Computational redesign of a minibinder against a pectinesterase inhibitor domain

An aspartate on a helix of the target is the most distinctive residue of this site: a negative charge with greasy side chains close by, approached by several parts of the binder at once. The target is a pectinesterase inhibitor domain-containing protein from Pentapetalae, and the binder is a minibinder of 66 residues. All structures here are computed, and what is called a binding effect is likewise a computer's prediction, not a measurement.

Target sequence: MNSSTSNCHSLSTFHISFFYFIVITSTLLCSSTATRELTNKSKLNTSDFIKTSCGTTLYPKLCIETLSPYSNSIQTSPMELANSALTVSLKGAKSTTNKIAKMSKEESLGPAEAHALTDCVENMEDSVDELQKSLLEMKNLNGPDFEEKMGNVMTWVSAALTDEDTCMDGFQDNSAMNSKVKATIRNYIVNVAQLTSNALALTKNLSSS
Starting binder sequence: DILETYEGLSDLQLALFAALRETDPEDGELRRAIKEAISAVNKALASIYRRSPEVRRELARRAGVR

The two are predicted to dock like this:
């Protein structure tokens, strides 16, 4: 309990009368209450759970930022954490699909760019479908089919991540393609792929133990 | 230990996806090689999951289902 121990030594509170309350409560709390204070707050337990679980992902800051808004539904449930991560990934995949679809219809694109973007939209639509199926299965894991459903979820989330990364394949054959278009698509794909990677990690291994 | 093997392959899978995202999109040979590695790891993970009650029980425990 290293952070609680460091919070116990207030250094310069002995002078002012308002500080005498702090010193007295600090010494009493320090001797009896450091673990109590940390473990009794439901909201703090939820925040610690999300932070600790996100530490097992490749993108822990993104994980914390995108899952903290779901704190009330997550609480300390590994299942709800994975459900929320899949929800975030699905929303990101839908948003990315829409952005790429709009780009694919711009008049200024050459035929090769429009074709590559259209193929990428198809890959992203497959990812959306796979993430939707995964989320539905996760919400129905109770029952005799648990092992089959969990296997399906892990397969579909992995496939979704593959589809998202495959979107970039169309650009390798178009060396004349506009570098701004390539960079824009890469930025969109990196963002959603990181969300889906975190969802996969949380689905497969919700804690390191 | 089959659980430790499963967890190691799961970490490798995520790392391979990350590596794929870091490759130059125009380096098709490297990207294809990484995708083949991902496919192999996926097959191994699926096989272990299907064949190992220990792995299935542990994942059920982590999910809050027994």
């Amino acid at each position: 309990m290293n952070s609680s121990t460091s919070n116990c030594h207030s250094l310069s509170t002995f002078h002012i009368s308002f500080f005498y309350f702090i010193v007295i409560t600090s010494t009493l709390l320090c001797s009896s209450t450091a673990t109590r204070e940390l473990t009794n707050k439901s909201k703090l337990n939820t925040s610690d759970f999300i932070k600790t679980s996100c530490g097992t992902t490749l993108y822990p800051k993104l994980c914390i930022e995108t899952l903290s808004p779901y704190s009330n539904s997550i609480q300390t449930s590994p299942m709800e954490l994975a459900n929320s991560a899949l929800t975030v990934s699905l929303k990101g995949a839908k948003s990315t699909t829409n952005k790429i679809a709009k780009m694919s219809k711009e008049e200024s694109l050459g035929p090769a760019e429009a074709h590559a973007l259209t193929d990428c939209v198809e890959n992203m639509e497959d990812s959306v479908d796979e993430l939707q199926k995964s989320l539905l299965e996760m919400k129905n894991l109770n029952g005799p089919d648990f092992e089959e459903k969990m296997g399906n979820v892990m397969t579909w989330v992995s496939a979704a991540l593959t589809d998202e990364d495959t979107c970039m394949d169309g650009f390798q054959d178009n060396s004349a393609m506009n570098s701004k278009v390539k960079a824009t698509i890469r930025n969109y794909i990196v963002n959603v792929a990181q969300l889906t990677s975190n969802a996969l990690a949380l689905t497969k291994n919700l804690s390191s133990s | 230990d089959i659980l430790e093997t499963y967890e190691g392959l799961s970490d490798l899978q995520l790392a391979l996806f990350a590596a794929l995202r870091e490759t130059d999109p125009e380096d098709g040979e490297l990207r294809r090689a990484i995708k083949e590695a991902i496919s192999a790891v996926n097959k191994a993970l699926a096989s272990i999951y299907r064949r190992s009650p220990e792995v299935r029980r542990e994942l059920a425990r982590r999910a809050g289902v027994r």

The aspartate is D165 of the target. In the starting model, binder R21 forms a salt bridge with it, binder R31 hydrogen-bonds to its backbone, and binder L20 packs against it. Nearby, binder R31 and K35 both pair with target D169. At one end of the interface, binder S10, Q13 and L14 meet target S158, L200, A201 and K204. At the other, binder Y49, R56, A60 and V65 meet target F146, E147, G151 and M154. Each candidate below is compared with the parent, the best design so far.

1. Evaluated L20M + R31I. This candidate is predicted to bind more weakly than the parent, which is retained. In the parent, L20 on helix 1 packs on target D165, while R31 on helix 2 hydrogen-bonds to the backbone of D165 and forms a salt bridge with D169. The model does not place either new side chain reliably. Isoleucine has no charge to offer D169, which may contribute to the loss, but the two mutations cannot be separated.

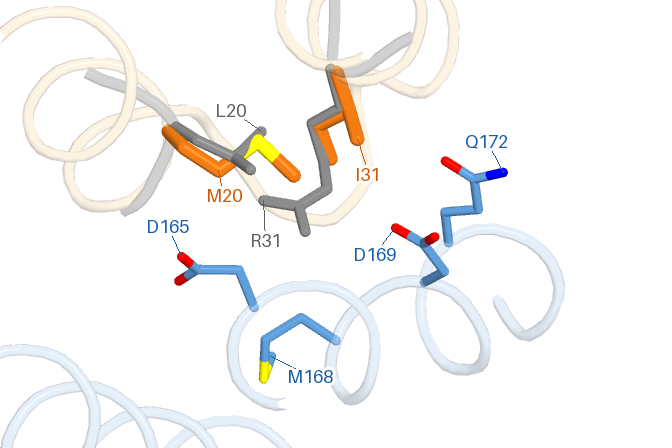
Close-up of L20M + R31I laid onto the parent's pose, with the old side chains in gray, the new ones in orange, and target residues D165, M168, D169 and Q172 in blue. These views use one predicted model apiece and draw its polar contacts as dashes; the discussion ignores those that don't recur across predictions.

2. K35R in the binder: predicted to be a poorer binder than the parent, which stays in place. K35 sits on helix 2 and forms a salt bridge with target D169. Arginine carries the same positive charge, yet its position in the model is uncertain. The contacts do not explain why one basic residue should be preferred to the other here.

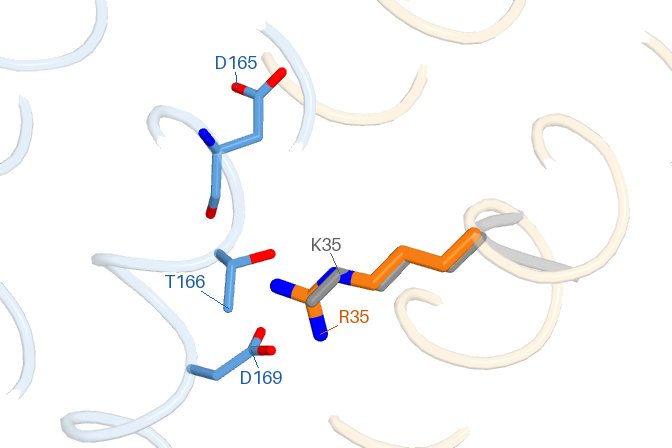
Close-up of K35R laid onto the parent's pose, with target residues D165, T166 and D169.

3. Reading of S10Y: a probable loss in affinity, by prediction, so the parent is unchanged. S10, on helix 1, hydrogen-bonds to target K204 and packs against it. No trustworthy placement emerges for the tyrosine. Its much greater bulk may be hard to accommodate at a spot that serine fills with a small side chain.

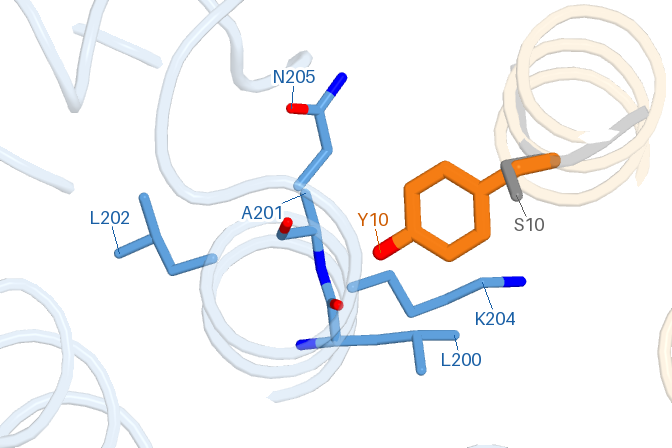
Close-up of S10Y laid onto the parent's pose, with target residues L200, A201, L202, K204 and N205.

4. Evaluated L14D. The prediction is weaker binding than the parent, which is kept. L14 lies on helix 1 and packs on target L200 and A201, a nonpolar pairing. The modelled position of D14 is unreliable, but a charged side chain is probably a poor match for those two hydrophobic neighbors.

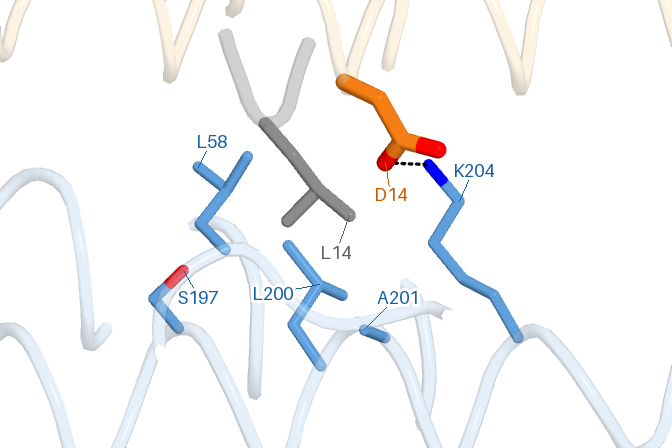
Close-up of L14D, with target residues L58, S197, L200, A201 and K204.

5. P25L in the binder: predicted to be a far better binder than the parent, and it becomes the new parent. Residue 25 is in the loop between helices 1 and 2. The proline packs only on target M168; the leucine packs on M168, F171 and Q172, and its backbone hydrogen-bonds to Q172. Binder R21 also now packs on D165. The larger hydrophobic side chain probably suits the surface formed by M168 and F171.

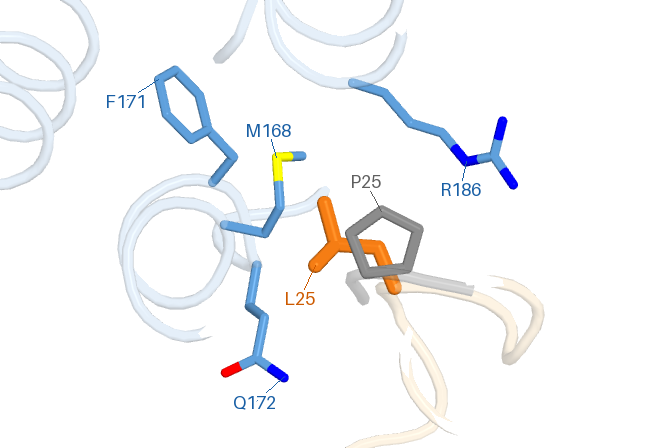
Close-up of P25L, with target residues M168, F171, Q172 and R186.

6. Reading of E26D + Y49W: a probable gain in affinity, by prediction, and the pair is carried forward as the new parent. In the loop, E26 forms a salt bridge with target K182; D26 gives that up for a hydrogen bond to the backbone of D173, whose own negative charge lies uncomfortably near. On helix 2, W49 keeps the tyrosine's hydrogen bond to the backbone of E147 and its packing on E147, G151 and M154, and adds M150. The larger aromatic ring may help, though this candidate alone cannot say which mutation matters.

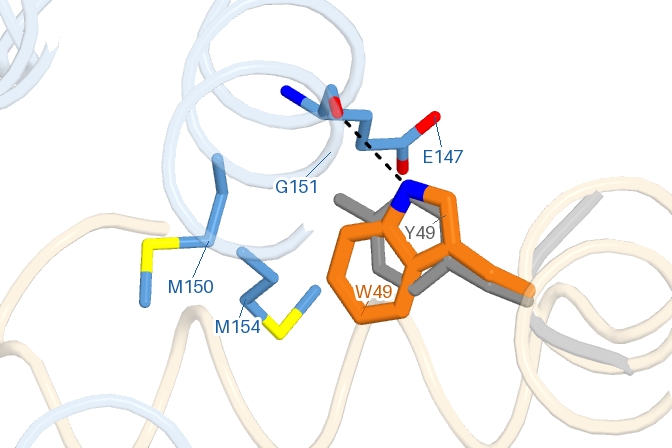
Close-up of Y49W, with the old binder laid onto the new pose and target residues E147, M150, G151 and M154.

7. Evaluated Q13H. The candidate is predicted to bind less strongly than the parent, which remains. Q13 on helix 1 hydrogen-bonds to target S158. H13 keeps that bond and adds one to K204, while neighboring L14 gains packing on S197. On contacts alone this looks like an improvement, so the predicted loss is unexplained.

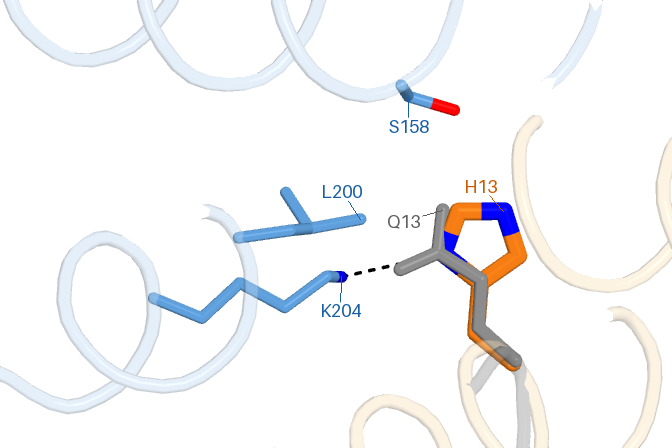
Close-up of Q13H, with target residues S158, L200 and K204.

8. D26E in the binder: predicted to be on par with the parent, which is kept. The loop glutamate retains the hydrogen bond to the backbone of target D173 and the unfavorable proximity to that residue's charge, and it recovers a salt bridge with K182. Both side chains are acidic, which may be why they rank alike. The result also suggests that most of the earlier paired gain came from Y49W rather than E26D.

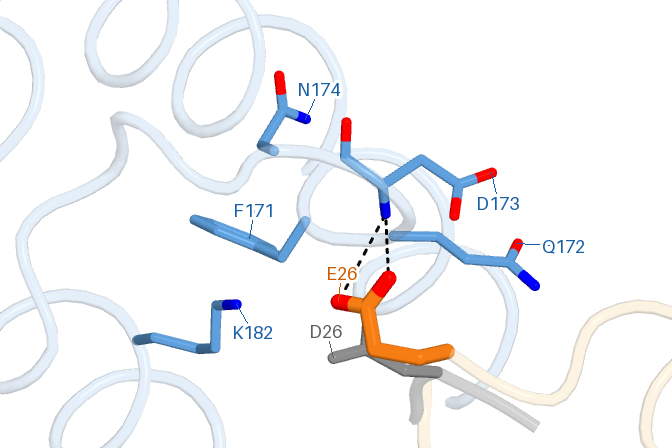
Close-up of D26E, with target residues F171, Q172, D173, N174 and K182.

9. Reading of R21K: a large loss in affinity is predicted, and the parent stands. On helix 1, R21 hydrogen-bonds to target Y59, forms a salt bridge with D165, packs on D165 and A193, and makes a backbone hydrogen bond to R186. The lysine cannot be placed with confidence. Since it keeps the positive charge, charge alone is probably not what makes this position work.

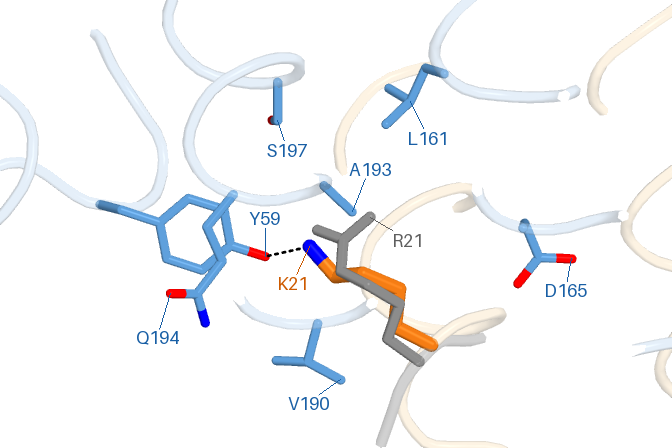
Close-up of R21K, with target residues Y59, L161, D165, V190, A193, Q194 and S197.

10. Evaluated R21F. This candidate is predicted to bind more strongly than the parent and replaces it. The phenylalanine loses the hydrogen bond to target Y59 and the salt bridge with D165, but packs on L161, E164, D165, M168, I189 and A193 and keeps the backbone hydrogen bond to R186. Elsewhere, binder D26 pairs with K182 and K35 with D165, while F17 no longer packs on T162. A hydrophobic ring probably suits the nonpolar side chains of L161, M168 and I189.

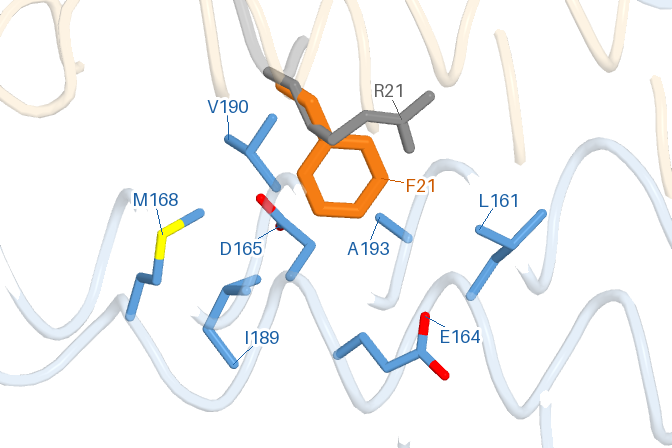
Close-up of R21F, with target residues L161, E164, D165, M168, I189, V190 and A193.

11. S10G in the binder: predicted to be on par with the parent, which is retained. Glycine has no side chain, so the hydrogen bond to target K204 disappears and only marginal contact with that residue remains. The serine's interaction with K204 therefore seems to be worth little in the model.

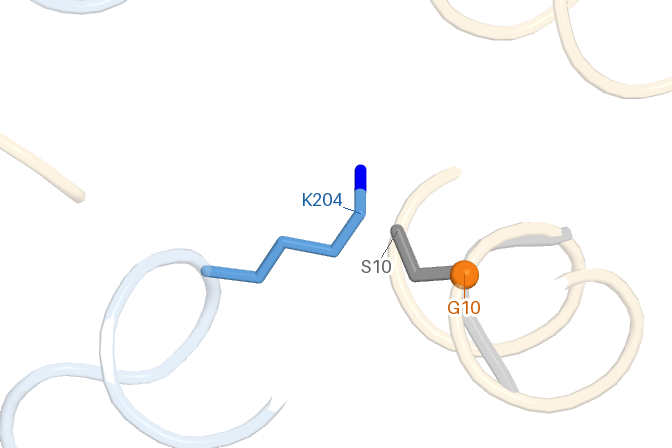
Close-up of S10G, with target residue K204.

12. Reading of L20Y: a probable loss in affinity, by prediction, and the parent holds. Y20 still packs on target D165 and adds a hydrogen bond to D169. F17 regains T162, and L25 gains packing on K182 and a backbone-to-backbone hydrogen bond with D173. Against this, L25 loses F171, and both R31 and K35 lose their salt bridges with D165. Those lost charge pairings may outweigh the gains.

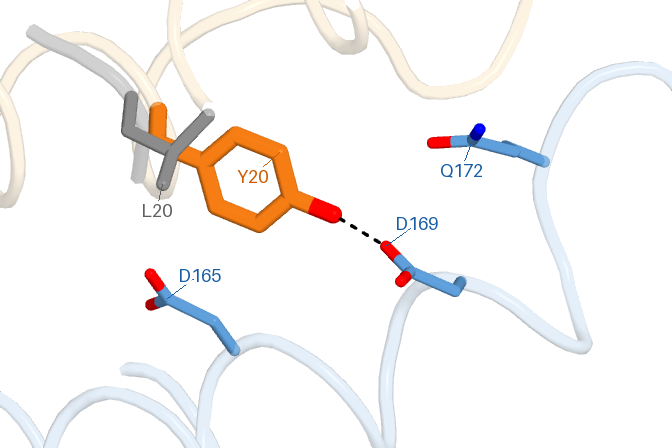
Close-up of L20Y, with target residues D165, D169 and Q172.

13. Evaluated L59Y. Stronger binding than the parent is predicted, and the candidate becomes the new parent. L59, on helix 3, packs on target M150 and M154; Y59 packs on K204 instead. Binder R31 also gains a hydrogen bond to Q172. An aromatic ring can sit favorably beside a positively charged lysine, which may help here, although the contacts given up make this explanation tentative.

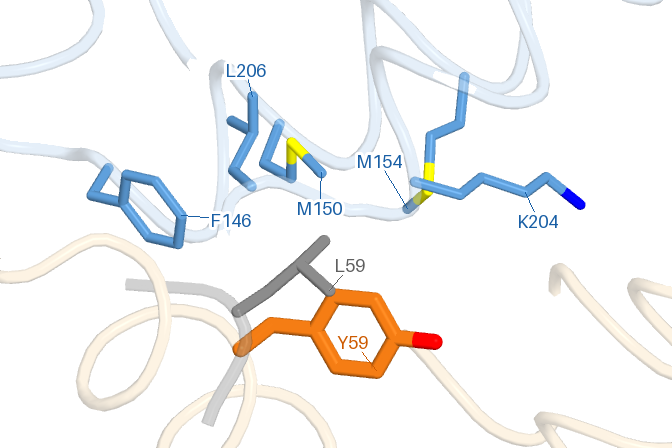
Close-up of L59Y, with target residues F146, M150, M154, K204 and L206.

14. Q13M + V65A in the binder: predicted to be a poorer binder than the parent, which is unchanged. M13 exchanges the glutamine's hydrogen bond to target K204 for packing on L200. Near the end of the binder, A65 keeps V65's packing on F146 but loses N142. Other contacts appear: binder N42 hydrogen-bonds to S158, and Y59 packs on F146 and hydrogen-bonds to the backbone of K204. The smaller alanine may fill its site less well, but the effects of the two mutations remain entangled.

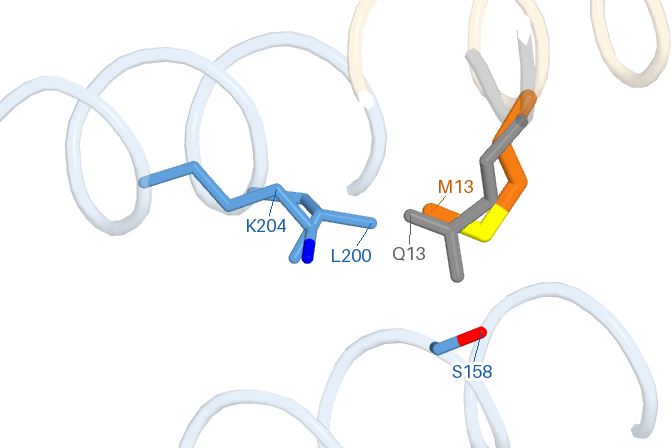
Close-up of Q13M, with target residues S158, L200 and K204.

15. Reading of L25P + W49Y: a probable loss in affinity, by prediction, so the parent is kept. P25 packs on target R186 rather than M168, F171 and Q172. Y49 keeps the hydrogen bond to the backbone of E147 but no longer packs on M150. D26 loses its hydrogen bond to the backbone of D173, along with the nearby like charge, and R31 loses its bond to Q172. Both replacements offer less hydrophobic surface, a likely contributor, though their shares cannot be divided.

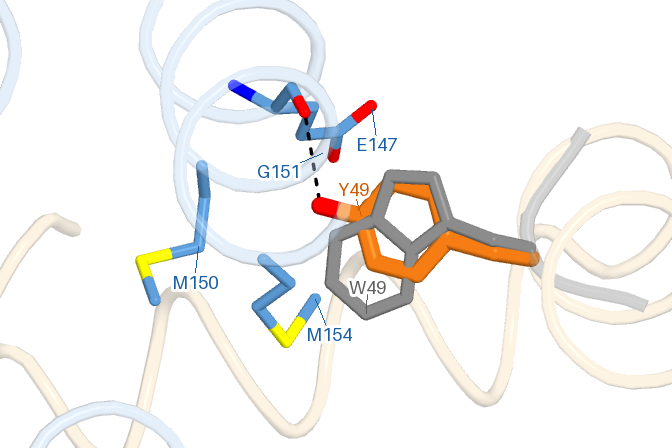
Close-up of W49Y, with target residues E147, M150, G151 and M154.

The best design overall is the parent established by L59Y. It differs from the starting binder by R21F, P25L, E26D, Y49W and L59Y, and is predicted to bind far more strongly.

Best binder sequence: DILETYEGLSDLQLALFAALFETDLDDGELRRAIKEAISAVNKALASIWRRSPEVRREYARRAGVR

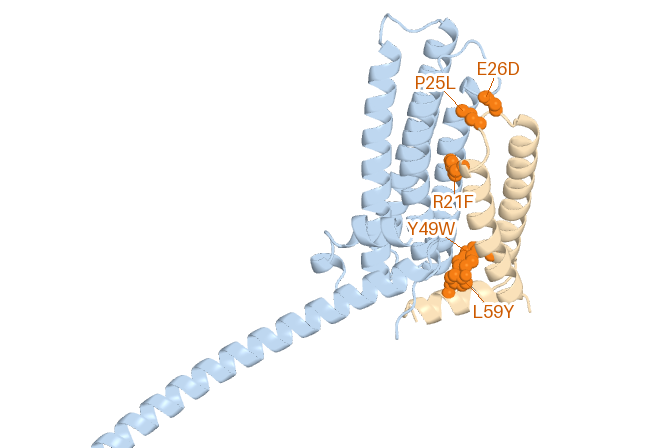
The whole final complex, with the target in pale blue, the binder in pale orange, and the side chains that differ from the start as orange spheres.

Taken together, the predictions favor a binder that places hydrophobic bulk on the target's nonpolar patches and basic residues beside its acids. Position 21 does best with phenylalanine against L161, M168 and I189; arginine is weaker there and lysine far weaker. Position 25 favors leucine over proline, facing M168 and F171. Position 49 favors a large aromatic, with tryptophan apparently ahead of tyrosine, though that comparison always came with a second mutation. Position 59 favors tyrosine over leucine, near K204.

Around D165 and D169, the predictions favor keeping lysine at 35, even over arginine. A basic residue at 31 fits the same acids, but its only replacement was tested alongside L20M. Leucine at 20 is preferred to tyrosine. Position 14 should stay hydrophobic against L200 and A201, and a negative charge there is best avoided. Position 10 tolerates serine or glycine but not the bulk of tyrosine. Glutamine at 13 is the safest choice: histidine is weaker, and methionine was tried only together with V65A. Position 26 accepts either acid. More contacts do not always mean a better prediction, as Q13H shows.